# A minibinder against a bacterial flavin reductase-like protein

The target was a bacterial flavin reductase-like domain-containing protein.

Target sequence: MTFLLTSITKDGKPNVMTCAWATPVSDDPPIVIVCVSKEHYTTSLIKQTKEFVINIPARKLLKALWICGRVSGIDTDKFKKAKLETVSAKRVKVPIIRDCIGHIECKVWKTVDAGECYAIFGKVLSAYADDKYFKKGLWTQEAEIPLHLGGNRMVYFR

Starting minibinder sequence: DDDDEALKDIVFSKMKNQASSPEAQELLKKHGLDYDLDKLNPDSDDDVIILVEMLKVVNYFFQ

Co-folded model of the target and the binder:
Amino acid sequence: MTFLLTSITKDGKPNVMTCAWATPVSDDPPIVIVCVSKEHYTTSLIKQTKEFVINIPARKLLKALWICGRVSGIDTDKFKKAKLETVSAKRVKVPIIRDCIGHIECKVWKTVDAGECYAIFGKVLSAYADDKYFKKGLWTQEAEIPLHLGGNRMVYFR
Amino acid sequence: DDDDEALKDIVFSKMKNQASSPEAQELLKKHGLDYDLDKLNPDSDDDVIILVEMLKVVNYFFQ
Repeated sequence: MTFLLTSITKDGKPNVMTCAWATPVSDDPPIVIVCVSKEHYTTSLIKQTKEFVINIPARKLLKALWICGRVSGIDTDKFKKAKLETVSAKRVKVPIIRDCIGHIECKVWKTVDAGECYAIFGKVLSAYADDKYFKKGLWTQEAEIPLHLGGNRMVYFR
Repeated sequence: DDDDEALKDIVFSKMKNQASSPEAQELLKKHGLDYDLDKLNPDSDDDVIILVEMLKVVNYFFQ
């Protein structure tokens, strides 16, 4: 599953990147892992501010996933390039992406140096989804969630 | 803000459970990641990394 990962600077500036790997590892207490490349700007922000949000995109955001996966947040305003609007989260200072259909708000619990990337464990403080796309614990067909064909490729559904 | 040591043991145990099924173990063996789950130590960052890599394989093929 490919998603948009938001983070925040100490000064309150949001950042976004496209992330390809996350998995829940505990339901009670709720813990997830994300993997982020060591050299990515996002990694430095999350280590400093200890919060992140997993934003689940719908199909209409495929271009945004591509843009946010190619451009460094240091050099460019990815939110403008990807036409992404942010709104306040419920439990963290990191904003959510308004047009995403699901959001998982996390506080960093543990970070493990995994060579080429960091494995970042997050305690889930709030998790919610748009009722239009998530009913009775299942994603609806209108959500058009990408199917994996052997990787996290953004073009799975051409 | 709770006891981080107790949380570490819980999380590590739940990660091991995801990799413990016979189907998961066969897949891990094919990828050279058939480590002994009972010998992985939650206090060892190297062992946590091993378990994360095992979960990457399991989630990639079972998703």

Every structure here was modelled, and calculation rather than experiment decided whether a mutation helped, hurt or left binding unchanged.

## The binder's first helix

Step 1 combined p.Asp1Ser, p.Val11Ile, p.Lys14Asn and p.Tyr60Lys. The starting binder, the first parent, had no reliable placement on the target, so the old residues had no assignable partners. The combination was predicted to be neutral. The variant was just as hard to place, and the parent stayed.

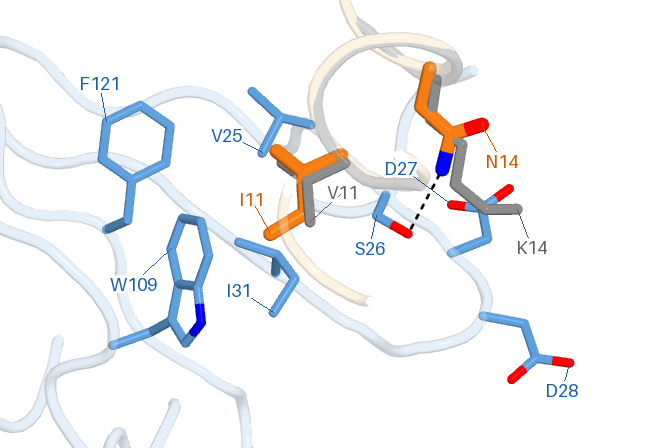
Binder mutations p.Val11Ile and p.Lys14Asn near target Val25, Ser26 and Trp109, with old side chains gray, new ones orange and target residues blue. Throughout, dashed lines are the polar contacts of just the one model drawn; the discussion ignores those that don't recur across predictions.

Step 2 made p.Gln18Leu in helix 1, where the glutamine likewise had no defined contacts. Predicted binding was about the same. The leucine lay against target Val25, but this hydrophobic contact apparently added little, and it was not kept.

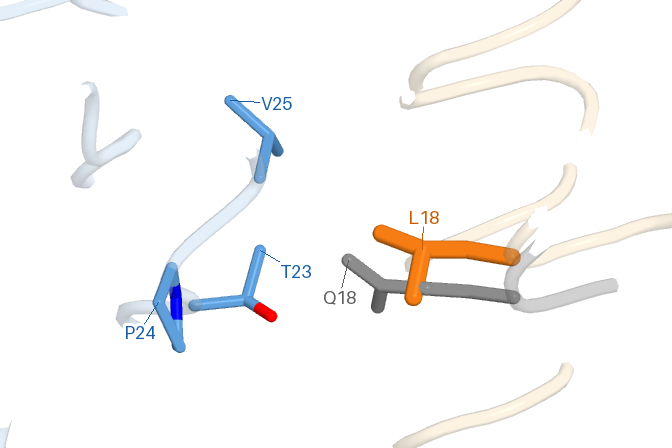
Binder p.Gln18Leu with target Thr23, Pro24 and Val25.

Step 3 introduced p.Lys8Met, replacing another helix 1 residue with no established partner. The calculation favored it, and it became the parent. Met8 rested on target Trp109 and Lys110, and the binder now had a defined position. Methionine is long and flexible like lysine but uncharged, so it could probably cover the tryptophan ring without bringing a positive charge close to the target's lysine.

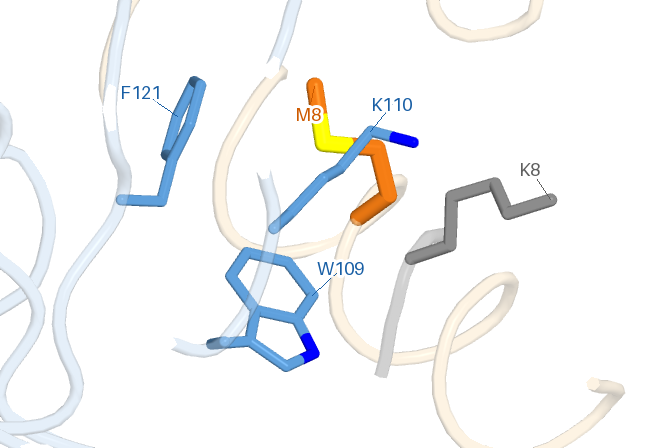
Binder p.Lys8Met with target Trp109, Lys110 and Phe121.

Step 4 brought in four aromatic residues: p.Asp4Tyr, p.Met8Trp, p.Gln18Trp and p.Val48Trp. In the parent, Asp4 hydrogen-bonded to target Trp109, Met8 covered target Trp109 and Lys110, Gln18 hydrogen-bonded to the target's Pro24 backbone, and Val48 in helix 3 touched target Val112 and Phe121. Predicted binding was far weaker, and the variant had no dependable placement. The large rings may have crowded the interface, though none could be blamed individually.

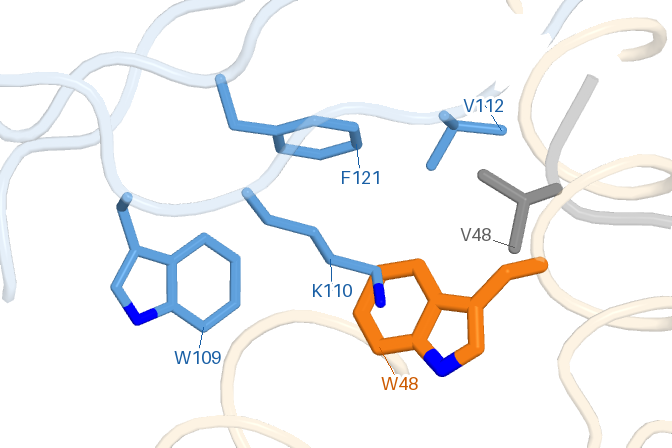
Binder p.Val48Trp with target Trp109, Lys110, Val112 and Phe121.

Step 5 tested p.Asp4Leu alone, at the residue that hydrogen-bonded to target Trp109. It was predicted to be strongly deleterious, and the binder's position became uncertain. Leucine is similar in size to aspartate but cannot accept a hydrogen bond, suggesting that polar chemistry mattered here. Aspartate also suits the start of a helix, so the binder's own structure may have suffered.

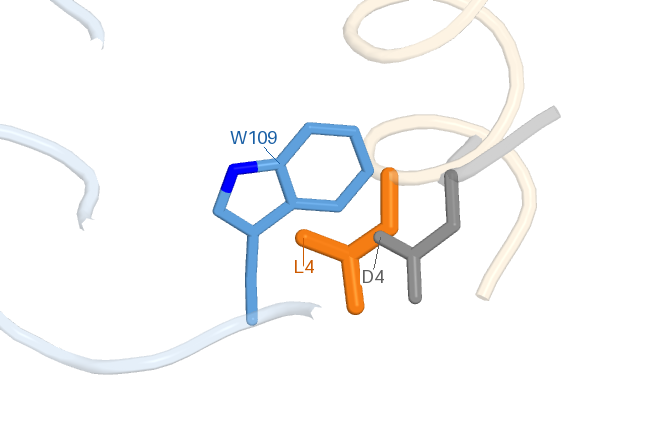
Binder p.Asp4Leu with target Trp109.

## Helix 3 and the target's strands

Step 6 combined p.Asp45Met, p.Ile49Tyr, p.Val52Met and p.Lys56Met along helix 3. Asp45 had leaned on target Val112, Ile49 on target Val112 and Ala114, Val52 on target Trp21, and Lys56 on target Trp21 and Cys35. The set was strongly disfavored by the calculation and gave no trustworthy complex. Added bulk at 49 and 52 could have pushed the helix away, but two charges were also lost.

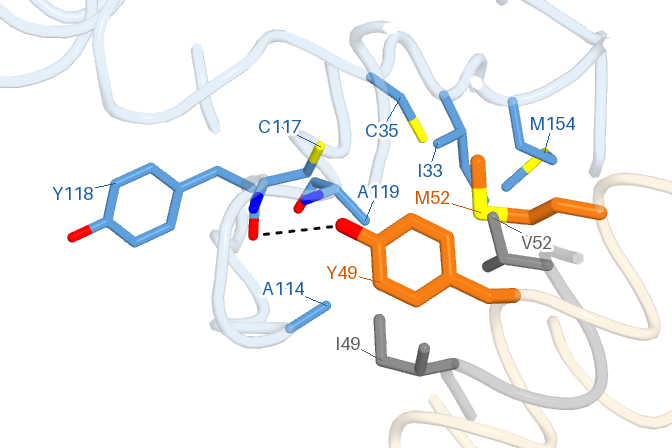
Binder p.Ile49Tyr and p.Val52Met with target Ile33, Cys35, Ala114 and Ala119.

Step 7 made p.Val48Ile, p.Val52Ala and p.Asn59His. The parent's Val48 touched target Val112 and Phe121, its Val52 touched target Trp21, and its Asn59 hydrogen-bonded to target Thr23. Together the mutations were predicted to be neutral, and the parent was retained. Ile48 kept the same partners, Ala52 only grazed target Trp21 and Ile33, and His59 lay against target Pro24. Elsewhere, binder Gln18 moved its hydrogen bond from the target's Pro24 backbone to that of Val25, binder Leu55 reached target Val25, and binder Met15 left target Ile33. Gains and losses may have cancelled.

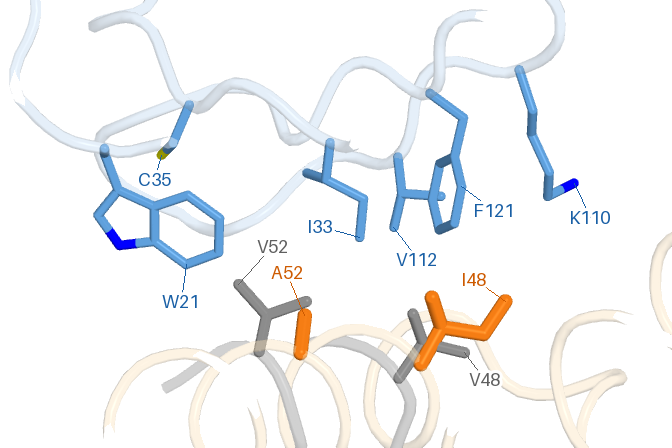
Binder p.Val48Ile and p.Val52Ala with target Trp21, Ile33, Val112 and Phe121.

Step 8 isolated p.Asp45Ile, where the aspartate lay against target Val112. This was predicted to weaken binding, and the variant could not be placed with confidence. A hydrophobic partner for valine might look attractive, but that contact alone did not explain the result. The negative charge may have complemented nearby target Lys110 or stabilized the start of helix 3.

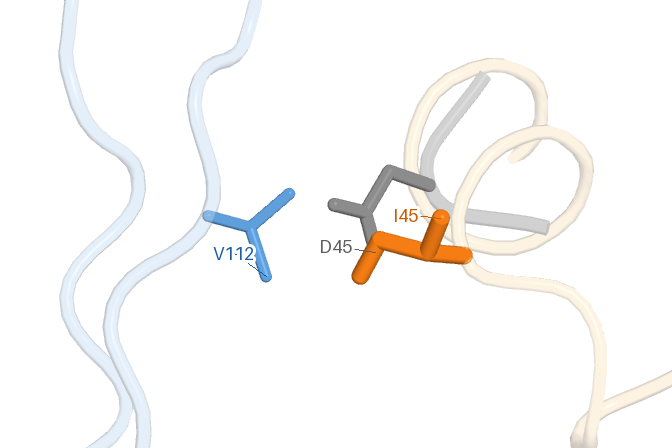
Binder p.Asp45Ile with target Val112.

Step 9 changed only the valine resting on target Trp21, through p.Val52Gln. Predicted binding was much weaker, with no well-defined complex. Glutamine is longer and polar, and its amide would probably have shed water without finding a good hydrogen-bond partner on this largely nonpolar surface. Alanine's tolerance in step 7 also fitted a site suited to small nonpolar residues.

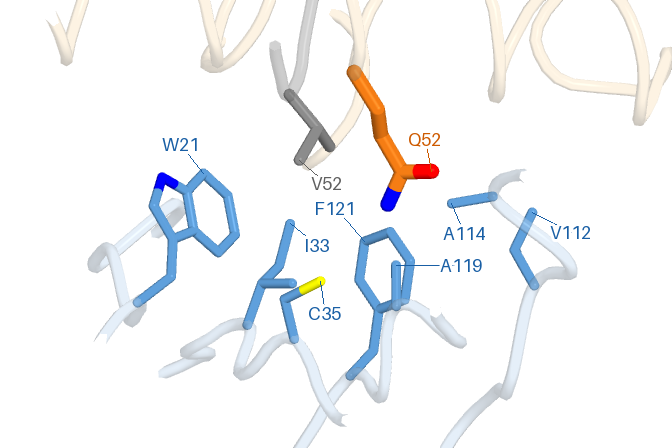
Binder p.Val52Gln with target Trp21, Ile33, Ala119 and Phe121.

## Both helices and the edges of the site

Step 10 combined p.Leu7Tyr, p.Asp45Gly, p.Lys56Arg and p.Gln63Ser. Leu7 had nestled against target Pro29 and Trp109, Asp45 against target Val112, and Lys56 against target Trp21 and Cys35, while Gln63 had no lasting partner. The calculation disfavored the variant and could not settle its position. Losing Asp45 might have sufficed, given step 8, although the other mutations could have contributed.

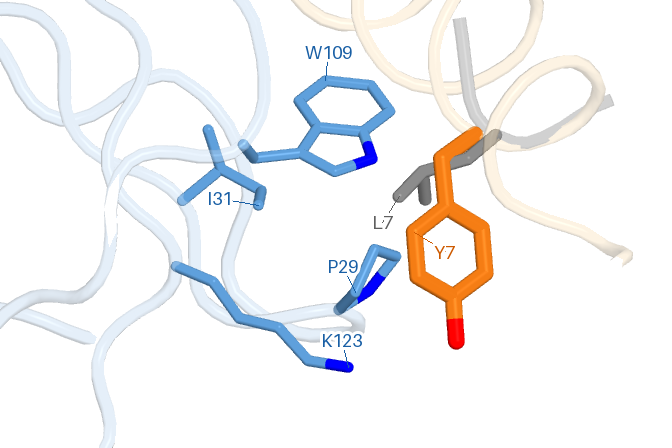
Binder p.Leu7Tyr with target Pro29, Ile31, Trp109 and Lys123.

Step 11 made p.Met8Leu, p.Ile49Thr, p.Val52Pro and p.Lys56Val. The old residues touched, respectively, target Trp109 and Lys110, Val112 and Ala114, Trp21, and Trp21 and Cys35. The combination was predicted to be highly deleterious, and no reliable contacts emerged. Proline was a natural suspect, because it lacks the backbone NH needed within a helix and could have distorted helix 3.

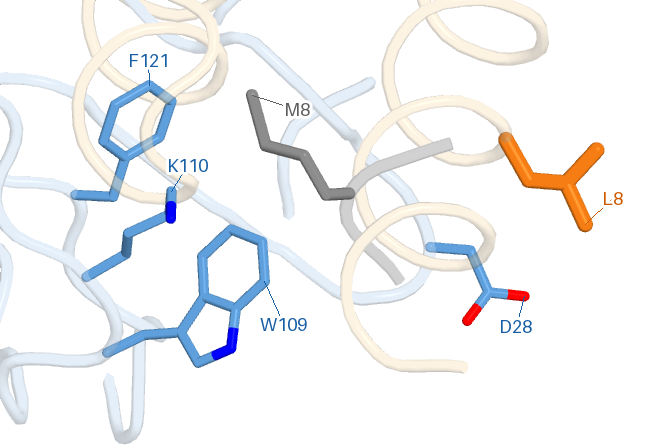
Binder p.Met8Leu, laid onto the earlier design's pose, with target Trp109, Lys110 and Phe121.

Step 12 joined p.Leu7Ile, p.Lys14Met, p.Val48Ile and p.Asn59Asp. Beforehand, Leu7 touched target Pro29 and Trp109, and Lys14 lay on target Ser26 and formed a salt bridge with target Asp27. Val48 touched target Val112 and Phe121, and Asn59 hydrogen-bonded to target Thr23. Predicted binding fell sharply, leaving the placement unresolved. Ile48 had been tolerated in step 7, so the altered branching at 7, the loss of a polar group at 14 or the new charge at 59 seemed likelier causes.

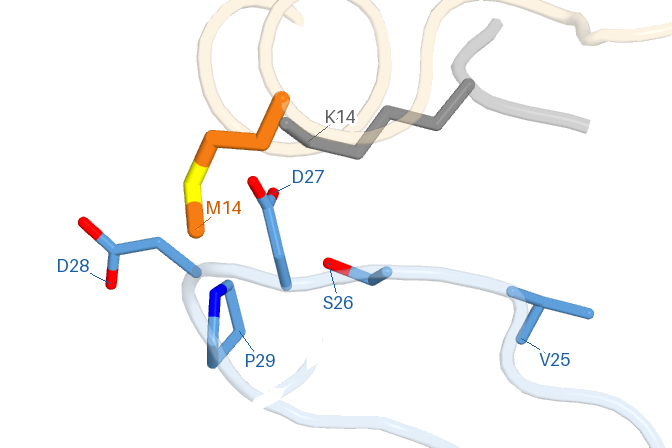
Binder p.Lys14Met, laid onto the earlier design's pose, with target Val25, Ser26 and Asp27.

Step 13 tried p.Met8Ile, p.Lys14Asn and p.Asp45Leu. Met8 had covered target Trp109 and Lys110, Lys14 had engaged target Ser26 and Asp27, and Asp45 had touched target Val112. The mutations were predicted to weaken binding, and the model of the complex was unreliable. A hydrophobic residue at 45 echoed step 8, and isoleucine may have lacked methionine's reach at 8. The asparagine's own effect could not be separated.

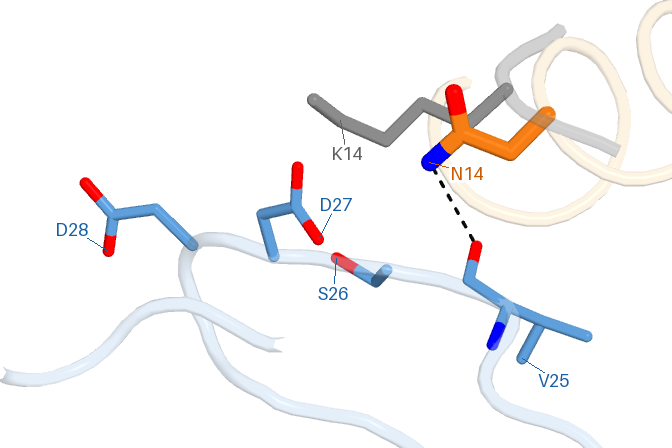
Binder p.Lys14Asn with target Val25, Ser26, Asp27 and Asp28.

Step 14 combined p.Asp4Ser, p.Gln18Glu, p.Ile49Trp and p.Lys56Glu. Asp4 and Gln18 had hydrogen-bonded to target Trp109 and the target's Pro24 backbone, respectively. Ile49 had touched target Val112 and Ala114, and Lys56 target Trp21 and Cys35. The calculation strongly disfavored the set and found no convincing placement. Tryptophan may have been too large at 49, while the glutamates made an acidic binder more negative near target Asp27 and Asp28.

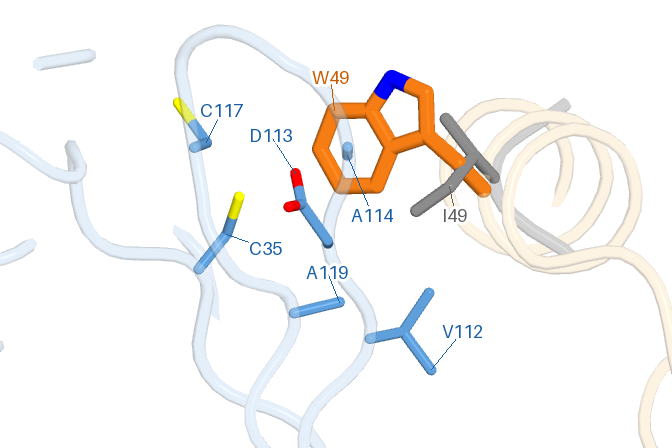
Binder p.Ile49Trp with target Val112, Ala114, Cys117 and Ala119.

Step 15 made p.Lys14Asn, p.Val48Ile, p.Ile49Ala and p.Tyr60Lys, still on the parent from step 3. There, Lys14 engaged target Ser26 and Asp27, Val48 touched target Val112 and Phe121, Ile49 touched target Val112 and Ala114, and Tyr60 had no persistent contact. Predicted binding was far stronger, and all four mutations entered the new parent.

Asn14 hydrogen-bonded to the target's Val25 backbone in place of the old salt bridge. Ile48 kept its partners, Ala49 touched only target Ala114, and Lys60 stayed clear of the target. Binder Asp45 gained a salt bridge to target Lys110. Shrinking 49 while enlarging 48 may have seated helix 3 better. Only Ala49 had not been tried before, but it was never tested alone, so the credit belonged to the combination.

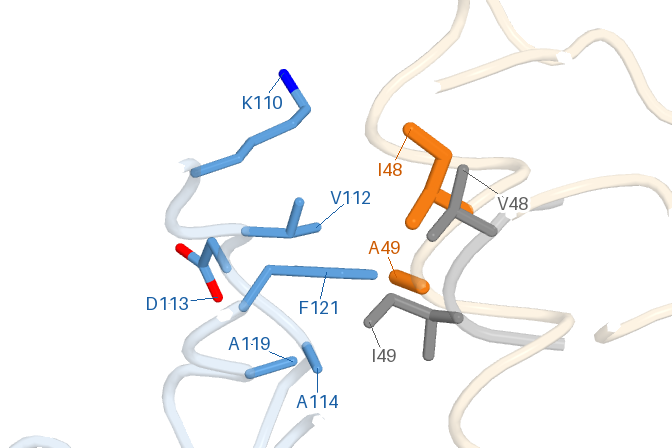
Binder p.Ile49Ala and p.Val48Ile with target Lys110, Val112, Ala114 and Phe121.

Step 16 applied p.Asp4Asn, p.Leu7Gln, p.Ile48Val and p.Phe62Asn. In this parent, Asp4 both hydrogen-bonded to and lay against target Trp109, Leu7 touched target Pro29, Ile31 and Trp109, and Ile48 touched target Val112 and Phe121. Phe62 had no regular target partner. The set was predicted to weaken binding greatly and was dropped.

Asn4 kept the hydrogen bond but lost the packing, and Gln7 lost target Ile31. Val48 kept the same partners, Asn62 made no steady contact, and binder Met15 reached target Phe121. The contacts changed too little to explain the loss fully, though a polar residue at 7 and the missing charge at 4 were plausible contributors.

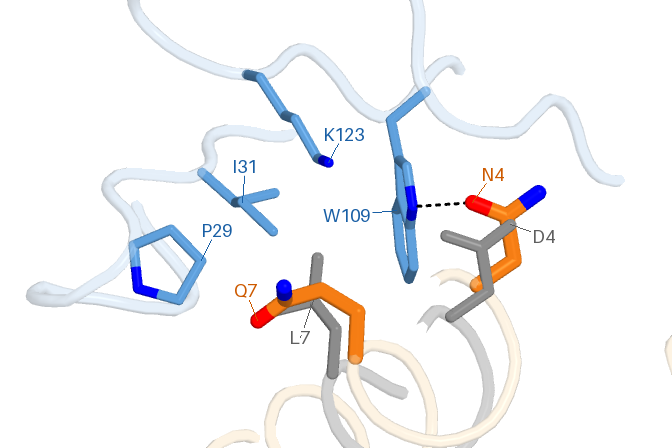
Binder p.Leu7Gln and p.Asp4Asn with target Pro29, Ile31, Trp109 and Lys123.

Step 17 combined p.Gln18Met, p.Asp46Glu and p.Asn59His. Gln18 had hydrogen-bonded to the target's Pro24 backbone, Asp46 had no stable target contact, and Asn59 only brushed target Trp21 and Thr23. The mutations were predicted to be beneficial and were kept. His59 hydrogen-bonded to target Trp21 and rested on target Thr23, and binder Met15 gained contact with target Phe121. Met18 merely skimmed target Thr23 and Pro24, while Glu46 remained outside the interface. The histidine ring offered the clearest explanation, although it was not isolated and had been part of a neutral set in step 7.

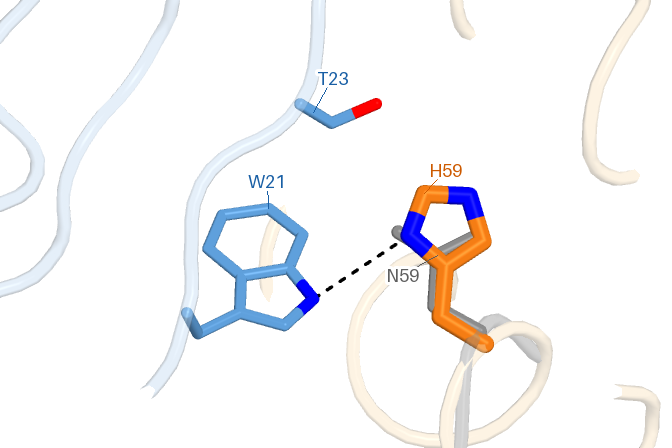
Binder p.Asn59His with target Trp21 and Thr23.

## The whole interface

The design from step 17 was the best overall, with a confidently modelled interface and far stronger predicted binding than the start. It carried p.Lys8Met, p.Lys14Asn, p.Gln18Met, p.Asp46Glu, p.Val48Ile, p.Ile49Ala, p.Asn59His and p.Tyr60Lys.

Final sequence: DDDDEALMDIVFSNMKNMASSPEAQELLKKHGLDYDLDKLNPDSDEDIAILVEMLKVVHKFFQ

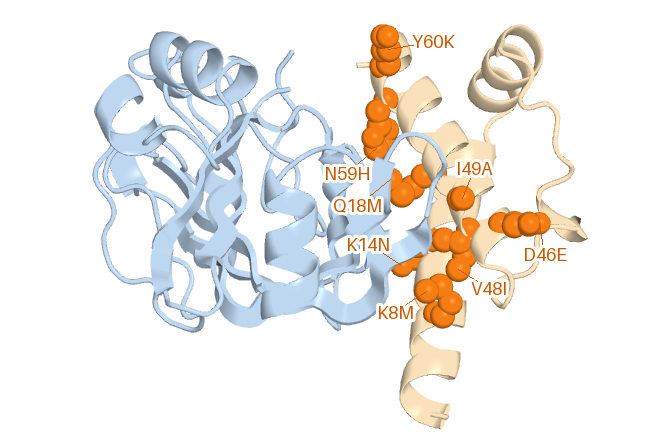
The final complex, with the target pale blue, the binder pale orange and side chains that differ from the start as orange spheres.

The predictions favored two helices laying nonpolar side chains across the target's strands. On binder helix 1, Leu7, Met8 and Val11 gathered around target Trp109, while Val11 and Met15 covered target Val25 and Phe121. On binder helix 3, Ile48 met target Val112 and Phe121, a small Ala49 faced target Ala114, and Val52, Leu55 and the long side chain of Lys56 lay on target Trp21.

Around this core, the calculations favored specific polar partners: binder Asp4 for target Trp109, Asn14 for the target's Val25 backbone, Asp45 for target Lys110, and His59 for target Trp21. Single mutations gave the clearest guidance, favoring methionine over lysine at binder position 8 and disfavoring leucine at 4, isoleucine at 45 and glutamine at 52. Evidence from combinations was less certain, but it argued for keeping Leu7 and Lys56 and for avoiding large aromatics at 48 and 49 and proline within helix 3.